# Designing a minibinder for a Lactococcus ASCH domain-containing protein

The target is an ASCH domain-containing protein from Lactococcus.

Target sequence: MKALEQAYWQKFKAATNIASPLFGSSWSFGNTAKMADDLGQLVLEGKKTGTTSALAFYELEGAALPRANKVYDMLLNGANDPIAILQTKKVKRFMFNDVTEEMARLEGEGDLSIAYWQAAHREVFKTAFARENLTYDEANLALIYEEFEVIYK

Starting binder sequence: GLTMPPPPRGPTHVAPLPHGDAYVYIRYRRKSNIDTGTETYRIYARYFDGKNKARYAIRLEVEIDSDDIRAFLERLAAEVIAKAEATIAAE

Modelled complex:
């Protein structure tokens, strides 16, 4: 696993004109291998350039919020194989009910509508909040939206 | 995919570990140093009693290989249980 990530990073560094790129982290989308494969494929196809996380989980982890134009992340598939290098280009804090048509479209799922986005995110966040024994309050749900670019694949 | 819910950013592994009427809930995130191959796990573990009340919690950051993380989490869960139950018994 680490060897595959290190080798992929070396391939990226050899192929890029970016001087001393700063590695962020390696991760996959979703909470299942199938989801990681499906969402990862949307990224590779250029259909998915946005992703949303709940602010509450940054707070639970004691983690810093993402910053634009800072680090290069490694995207993994459902088998934990590297498939792309990404860089976050925009970060927006927003409330669940304030999602825009553009944000829903850039997340690349379903019919790209706000309604689909809300139905899908509602189910994921309700489940995640329940697992953390947190009250789910959609009207006050603060989220972190990231827009990213594929730098290498 | 028709059922691709939007994910949280990055892998956060949640493993509720039952213990009688209680459970241990562990959430963690892996961070790798790509140059050295060192892996660090930020871990948040909590014991919830049979009334779903958090009775003990610990946050830690450990440098441990991904091949060893499962065994480490099992040991951590046992420690969290022991500490929570000792605290409860002293009440």
């Amino acid at each position: 696993m680490k060897a595959l990530e290190q080798a992929y990073w070396q391939k990226f560094k050899a192929a890029t004109n970016i001087a001393s790129p700063l590695f962020g982290s390696s991760w996959s989308f979703g909470n299942t291998a199938k989801m990681a494969d499906d969402l990862g494929q949307l990224v590779l196809e250029g259909k998915k350039t946005g992703t949303t996380s709940a602010l509450a989980f940054y707070e639970l982890e004691g983690a810093a919020l993402p910053r634009a134009n800072k680090v290069y992340d490694m995207l993994l598939n459902g088998a934990n194989d590297p498939i792309a290098i990404l860089q976050t280009k925009k970060v927006k804090r927003f409330m669940f009910n304030d999602v825009t048509e553009e944000m829903a479209r850039l997340e690349g799922e379903g019919d790209l509508s706000i309604a689909y986005w809300q139905a899908a995110h509602r189910e994921v966040f309700k489940t995640a909040f329940a697992r953390e024994n947190l009250t789910y309050d959609e009207a006050n749900l603060a989220l972190i939206y990231e827009e990213f670019e594929v730098i290498y694949k | 995919g028709l059922t691709m819910p939007p994910p949280p950013r990055g892998p956060t592994h949640v493993a509720p570990l039952p213990h009688g009427d209680a459970y241990v809930y562990i959430r963690y995130r892996r961070k790798s140093n790509i140059d050295t191959g060192t892996e660090t796990y930020r871990i948040y573990a909590r014991y919830f009693d049979g009334k779903n009340k958090a009775r003990y919690a610990i946050r830690l950051e450990v440098e441990i290989d991904s091949d060893d993380i499962r065994a480490f989490l099992e040991r951590l869960a046992a420690e969290v249980i022991a500490k929570a139950e000792a605290t409860i018994a002293a009440e």

Every structure and every effect on binding described here is a computational prediction, not a measurement.

## The binder loop beside target W9 and F23

What follows from three binder substitutions, V to E at position 14, R to H at position 27 and I to W at position 34? V14 has no stable contact, R27 forms salt bridges with target E61 and E132, and I34 nestles against target E5, Q6, W9 and F23.

Predicted binding is far weaker, so the starting binder remains the parent sequence, which only an improved design replaces. No reliable pose emerges. Lost salt bridges or an oversized tryptophan could be responsible.

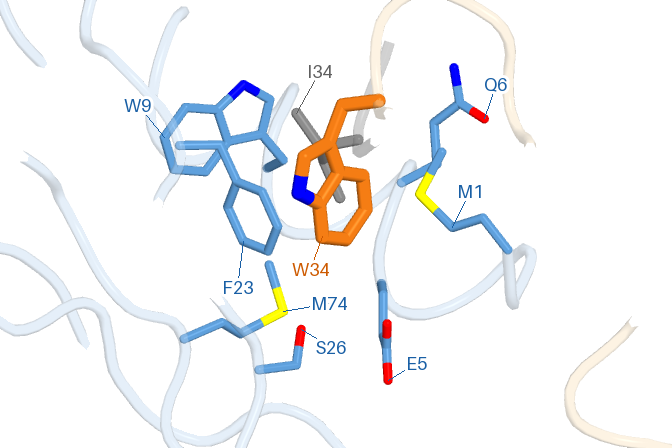
I to W at position 34, with the old side chain gray, the new one orange and target residues, including W9 and F23, blue. Here and below, any dashes link polar atoms that lie close in one sampled model; only those that persist from model to model count as bonds in the text.

What does I to K at position 34 do alone, at that same patch?

The design is predicted to bind worse. It cannot be placed with confidence, probably because a charged side chain suits the target's aromatic rings poorly.

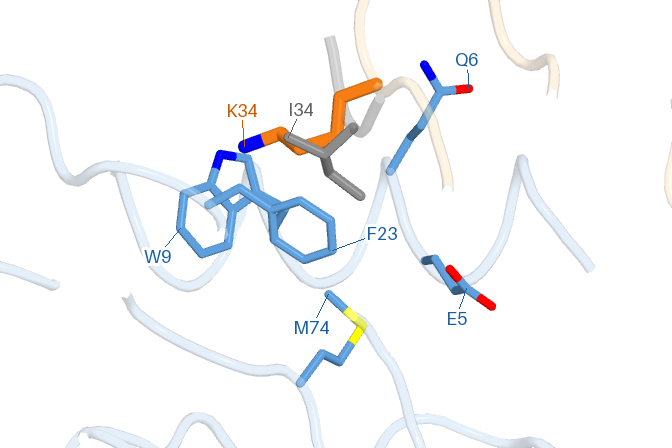
I to K at position 34, overlaid on the parent's pose near target W9 and F23.

## Around target R131 and N133, and the binder's loops

Neither binder P16 nor Y23 touches the target consistently. How do P to E at position 16 and Y to R at position 23 fare?

Predicted binding is stronger, and both are carried forward. The pose shifts and R23 hydrogen-bonds to the backbone of target R131. E16 finds no partner, making arginine the likelier, though unproven, contributor.

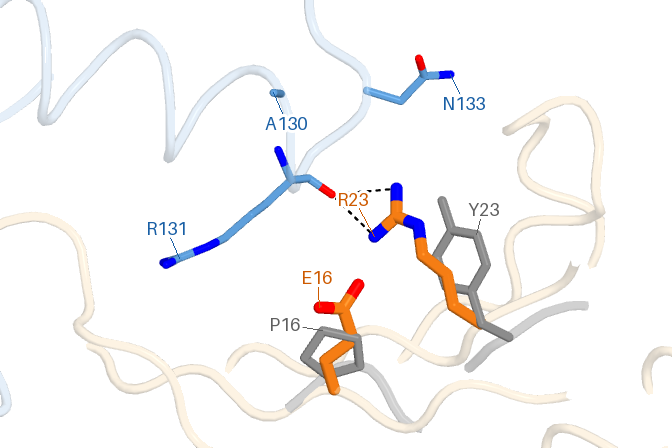
Y to R at position 23 and P to E at position 16, with target A130, R131 and N133.

Binder Y25 rests on target R131 and E132, hydrogen-bonding to the latter, while I34 covers target W9 and F23. What about Y to D at position 25 with I to E at position 34?

This design is predicted to bind more weakly. In a shifted pose, D25 pairs with target R131, but E34 only grazes target L22. The salt bridge apparently cannot repay the lost hydrophobic packing.

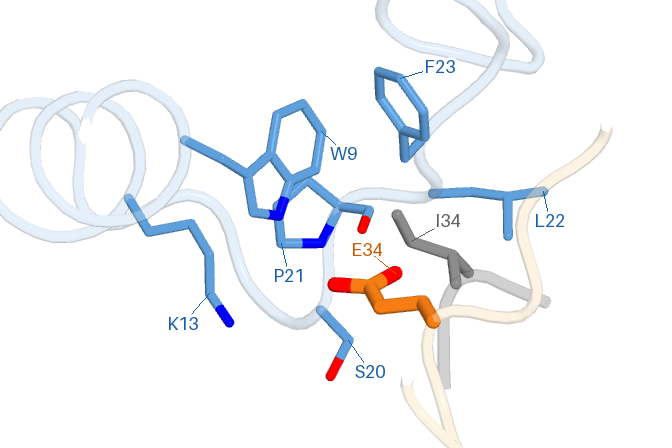
I to E at position 34 near target W9, L22 and F23, with the parent overlaid on the new pose.

What comes of R to N at position 9 with N to T at position 52? In the parent sequence, R9 contacts target E107, E109 and H121 but lies near the like-charged K48. Binder N52 holds target N133 through backbone and side chain.

The design is predicted to bind better and becomes the parent sequence. N9 lies against target F29 and hydrogen-bonds to the G30 backbone, while binder T52 keeps only the backbone bond. A short, neutral residue may fit position 9 better.

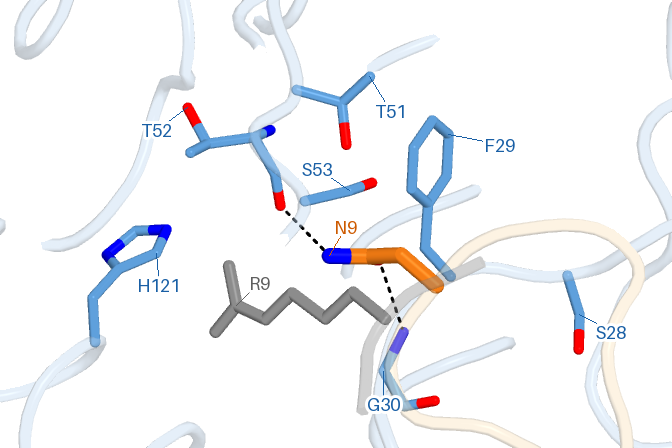
R to N at position 9, with target F29, G30 and H121.

Does A to V at position 54, a loop site without lasting target contact, matter?

Predicted binding is essentially unchanged, and alanine stays. Valine does not engage the target either.

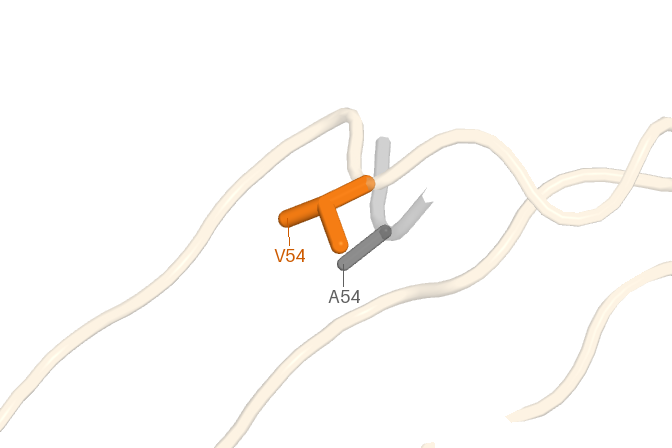
A to V at position 54, with no target residue close enough to show.

## The binder's third strand and its neighbors

Binder S32 just brushes target F23. What is the effect of S to L at position 32?

The design is predicted to bind more tightly, and leucine is kept. It settles against E5 in a target helix, plausibly extending the packed surface beside binder I34.

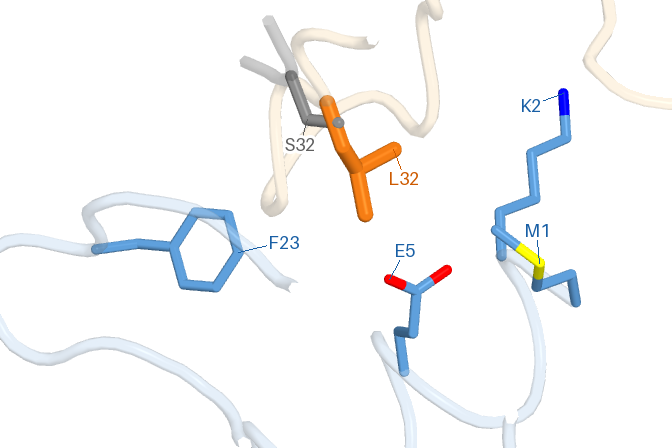
S to L at position 32, with target E5 and F23.

How do P to E at position 7 and T to N at position 52 perform? P7 skims target G30 and N31, and T52 bonds through its backbone to target N133.

Predicted binding is about the same, so neither is retained. E7 hardly reaches target G30, and N52 regains its side-chain contacts with target N133 without evident benefit.

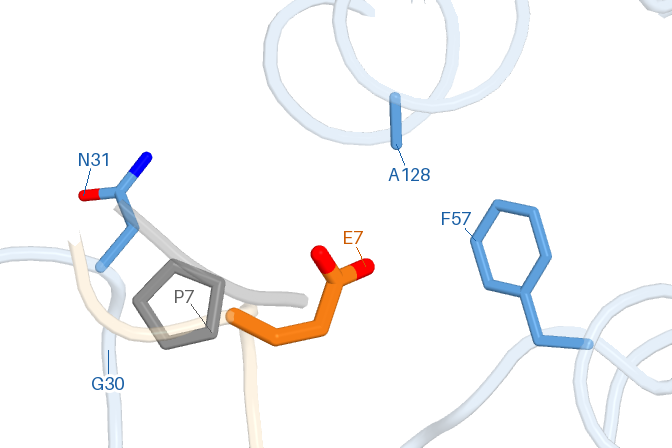
P to E at position 7, with target G30 and N31.

What happens with Y to V at position 25, which removes the ring lying on target R131 and E132?

Predicted binding holds level, and the parent sequence stands. Valine makes only glancing contact, but binder V14 and E16 now reach target R131, perhaps compensating.

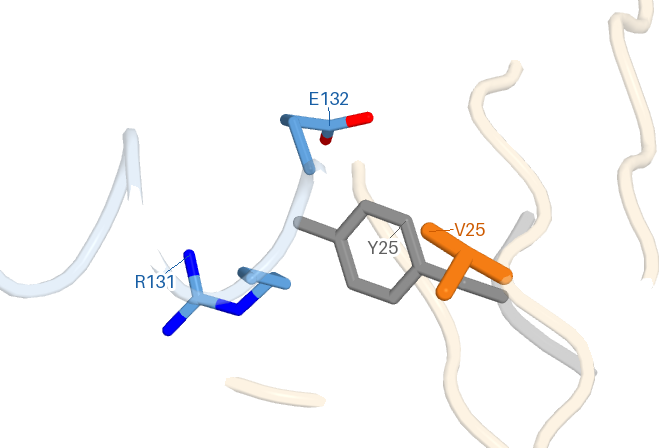
Y to V at position 25, with target R131 and E132.

And if Y to V at position 25 comes with A to G at position 22, a strand site with no regular target partner?

Again predicted binding is unchanged, and neither is adopted. The same contacts form around target R131, while binder G22 stays out of the interface.

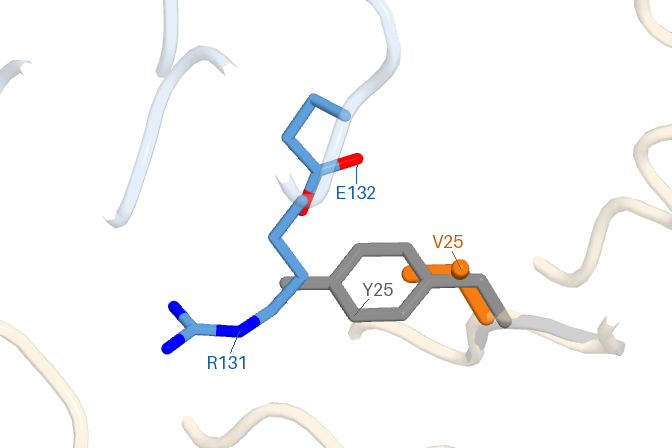
Y to V at position 25 in this double substitution, beside target R131 and E132.

What about Y to D at position 25 with R to K at position 29? Y25 still lies on target R131 and E132, and binder R29 pairs with target E61.

Predicted binding is reduced. K29 preserves the salt bridge, but D25 loses contact and the pose shifts. Aspartate may be unwelcome near the acidic target E132, although it is never tested alone.

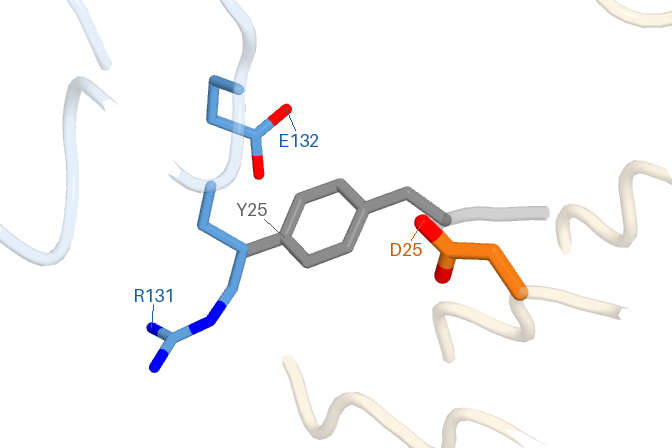
Y to D at position 25, with target R131 and E132.

## Target L60, E61 and N133

Binder F48 leans on target N133, and binder R59 hydrogen-bonds to the backbone of target L60. How does F to M at position 48 with R to A at position 59 compare?

It is predicted to bind worse. M48 maintains the packing, whereas A59 contacts nothing, which points tentatively to the missing hydrogen bond.

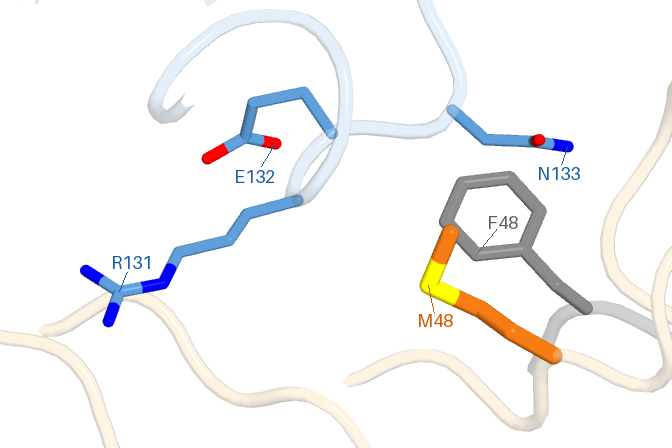
F to M at position 48, with target R131, E132 and N133.

What results from R to K at position 42 with T to N at position 52? R42 lightly touches target E61, and T52 has its backbone bond to target N133.

Predicted binding stays much the same, and neither is kept. K42 bonds to the target E61 backbone and N52 adds side-chain contacts with target N133. Binder R23 loses its own bond to N133, possibly offsetting these gains.

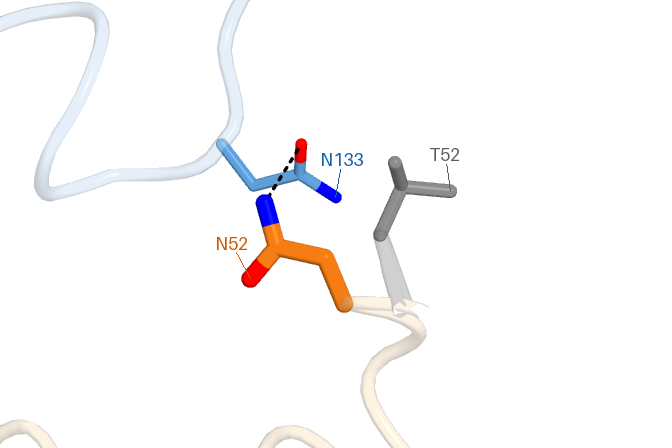
T to N at position 52, with target N133.

Binder P6 sits against target N31, and R59 holds the backbone of target L60. What do P to K at position 6 and R to P at position 59 bring?

Predicted binding is weaker. In a shifted pose, K6 forms salt bridges with target D73 and E146, but P59 has no partner and binder N9 loses its bond to target G30. Proline may also disturb the strand, and the new ion pairs seem not to cover these costs.

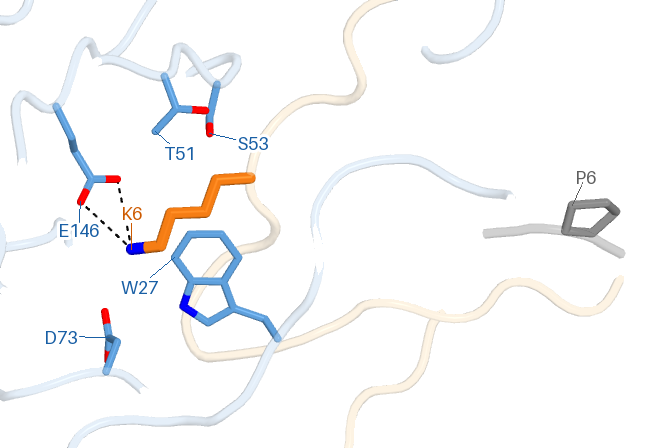
P to K at position 6 near target W27, D73 and E146, with the parent overlaid on the new pose.

## The target's helices and its strand at T51 to S53

What is the result of T to I at position 12 with L to Y at position 32? T12 hydrogen-bonds to target E61, and L32 rests on target E5.

The design is predicted to bind far worse. I12 meets target F57 and E61 without that hydrogen bond, Y32 contacts target K2, E5 and F23, and binder R29 loses its salt bridge. Depriving target E61 of polar partners is a plausible cause, though tyrosine's bulk may contribute.

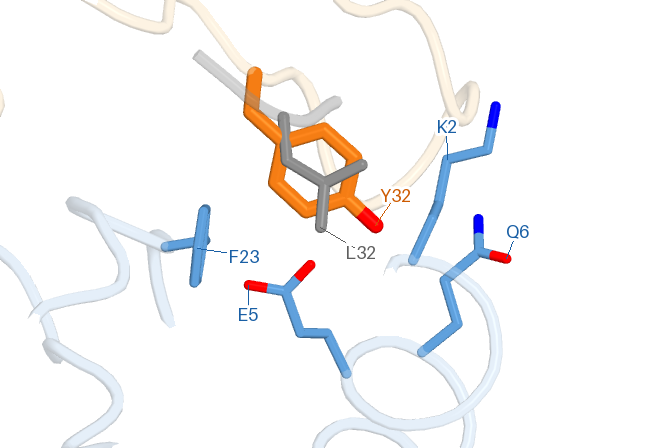
L to Y at position 32, with target K2, E5 and F23.

How does Y to V at position 25, facing target R131 and E132, combine with T to N at position 52, facing target N133?

Predicted binding is little changed, leaving the parent sequence in place. Binder V25, V14 and E16 gather around target R131, while N52 packs against target N133 and binder R23 loses its bond there. The exchanges appear to balance.

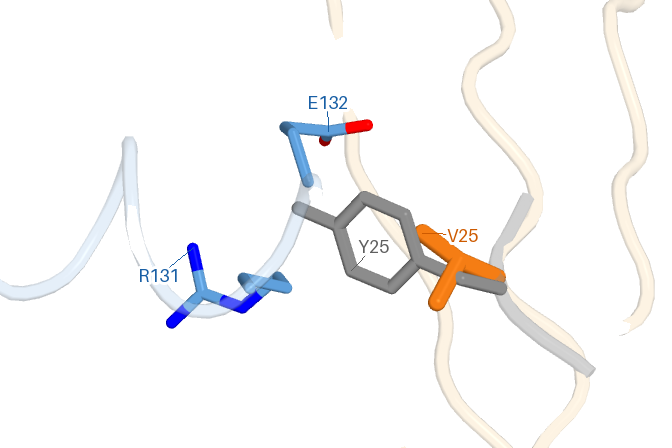
Y to V at position 25 in this pairing, near target R131 and E132.

What about P to Q at position 5, P to E at position 7 and Y to V at position 25? P5 and Y25 both lie against target R131, and P7 grazes target G30 and N31.

Predicted binding is improved, and all three enter the parent sequence. Q5 scarcely meets target N31, V25 rests on target R131, and E7 forms a salt bridge with that arginine despite the nearby target E132. Binder P8 and N9 gain hydrogen bonds to the target, the former at G30 and the latter at T52 and S53. Since valine alone is neutral, replacing the prolines probably helps this segment settle differently.

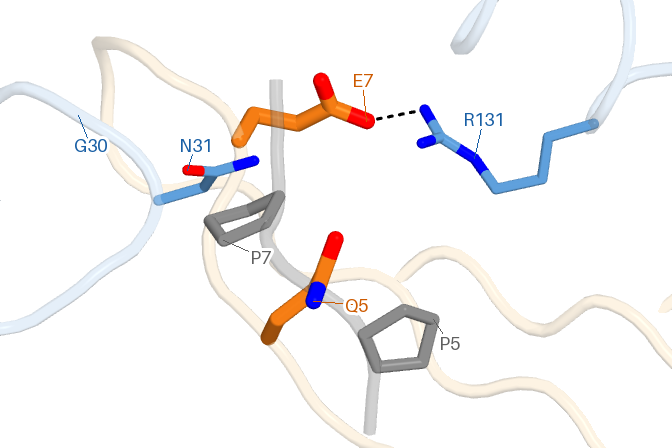
P to E at position 7 and P to Q at position 5, with target G30, N31 and R131.

Binder N9 now hydrogen-bonds to target T51, T52 and S53, and binder R23 to the backbone of target A130 and R131. What follows from N to L at position 9 with R to D at position 23?

The design is predicted to bind more weakly. L9 turns to target V124 and F125, and D23 merely brushes target N133. Neither side chain can donate the former hydrogen bonds, so either could explain the decline.

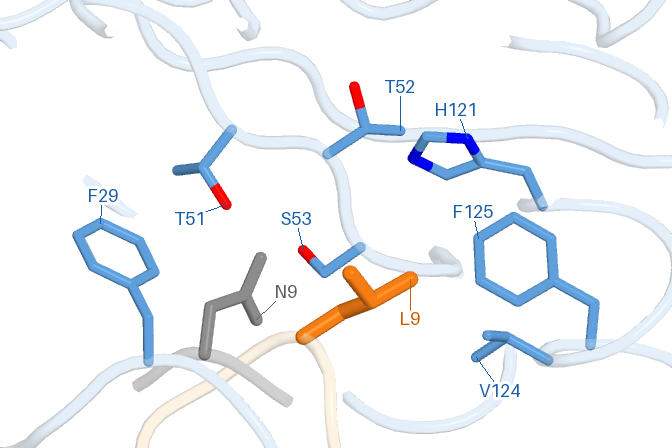
N to L at position 9, with target T51, S53, V124 and F125.

## The whole interface

The best design, predicted to bind far better than the starting binder, carries Q5, E7, N9, E16, R23, V25, L32 and T52.

Its sequence: GLTMQPEPNGPTHVAELPHGDARVVIRYRRKLNIDTGTETYRIYARYFDGKTKARYAIRLEVEIDSDDIRAFLERLAAEVIAKAEATIAAE

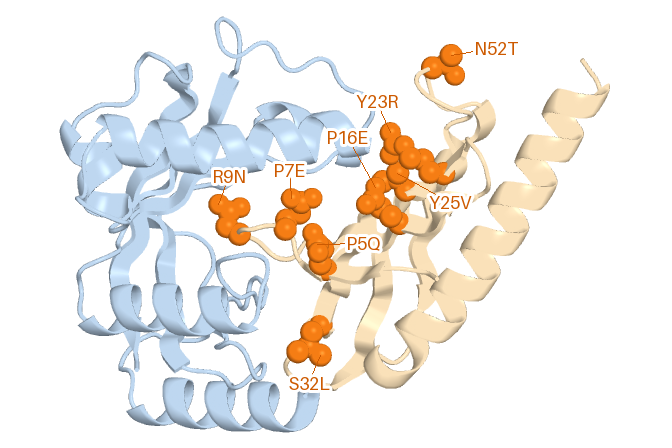
The final complex, with the target pale blue, the binder pale orange and side chains that differ from the start as orange spheres.

The predictions favor aliphatic side chains at binder positions 32 and 34, against the target patch around E5, W9 and F23. They also favor polar partners for target E61 and E132, supplied by binder T12 and the arginines at 27, 29 and 46, though none is tested alone. Hydrogen-bond donors appear valuable at three more binder sites: asparagine at 9 for the target strand, and arginines at 23 and 59 for backbone carbonyls. Target R131 accommodates an acidic partner at binder position 7 and either valine or tyrosine at 25, while binder positions 22, 52 and 54 tolerate the small changes tried.

The predictions disfavor charge at position 34. With less certainty, because the substitutions come in groups, they also argue against bulky aromatics at 32 or 34, aspartate at 23 or 25, and removing the polar groups at 9, 12, 27 or 59. A new salt bridge is no assurance of stronger predicted binding when established contacts are lost along the way.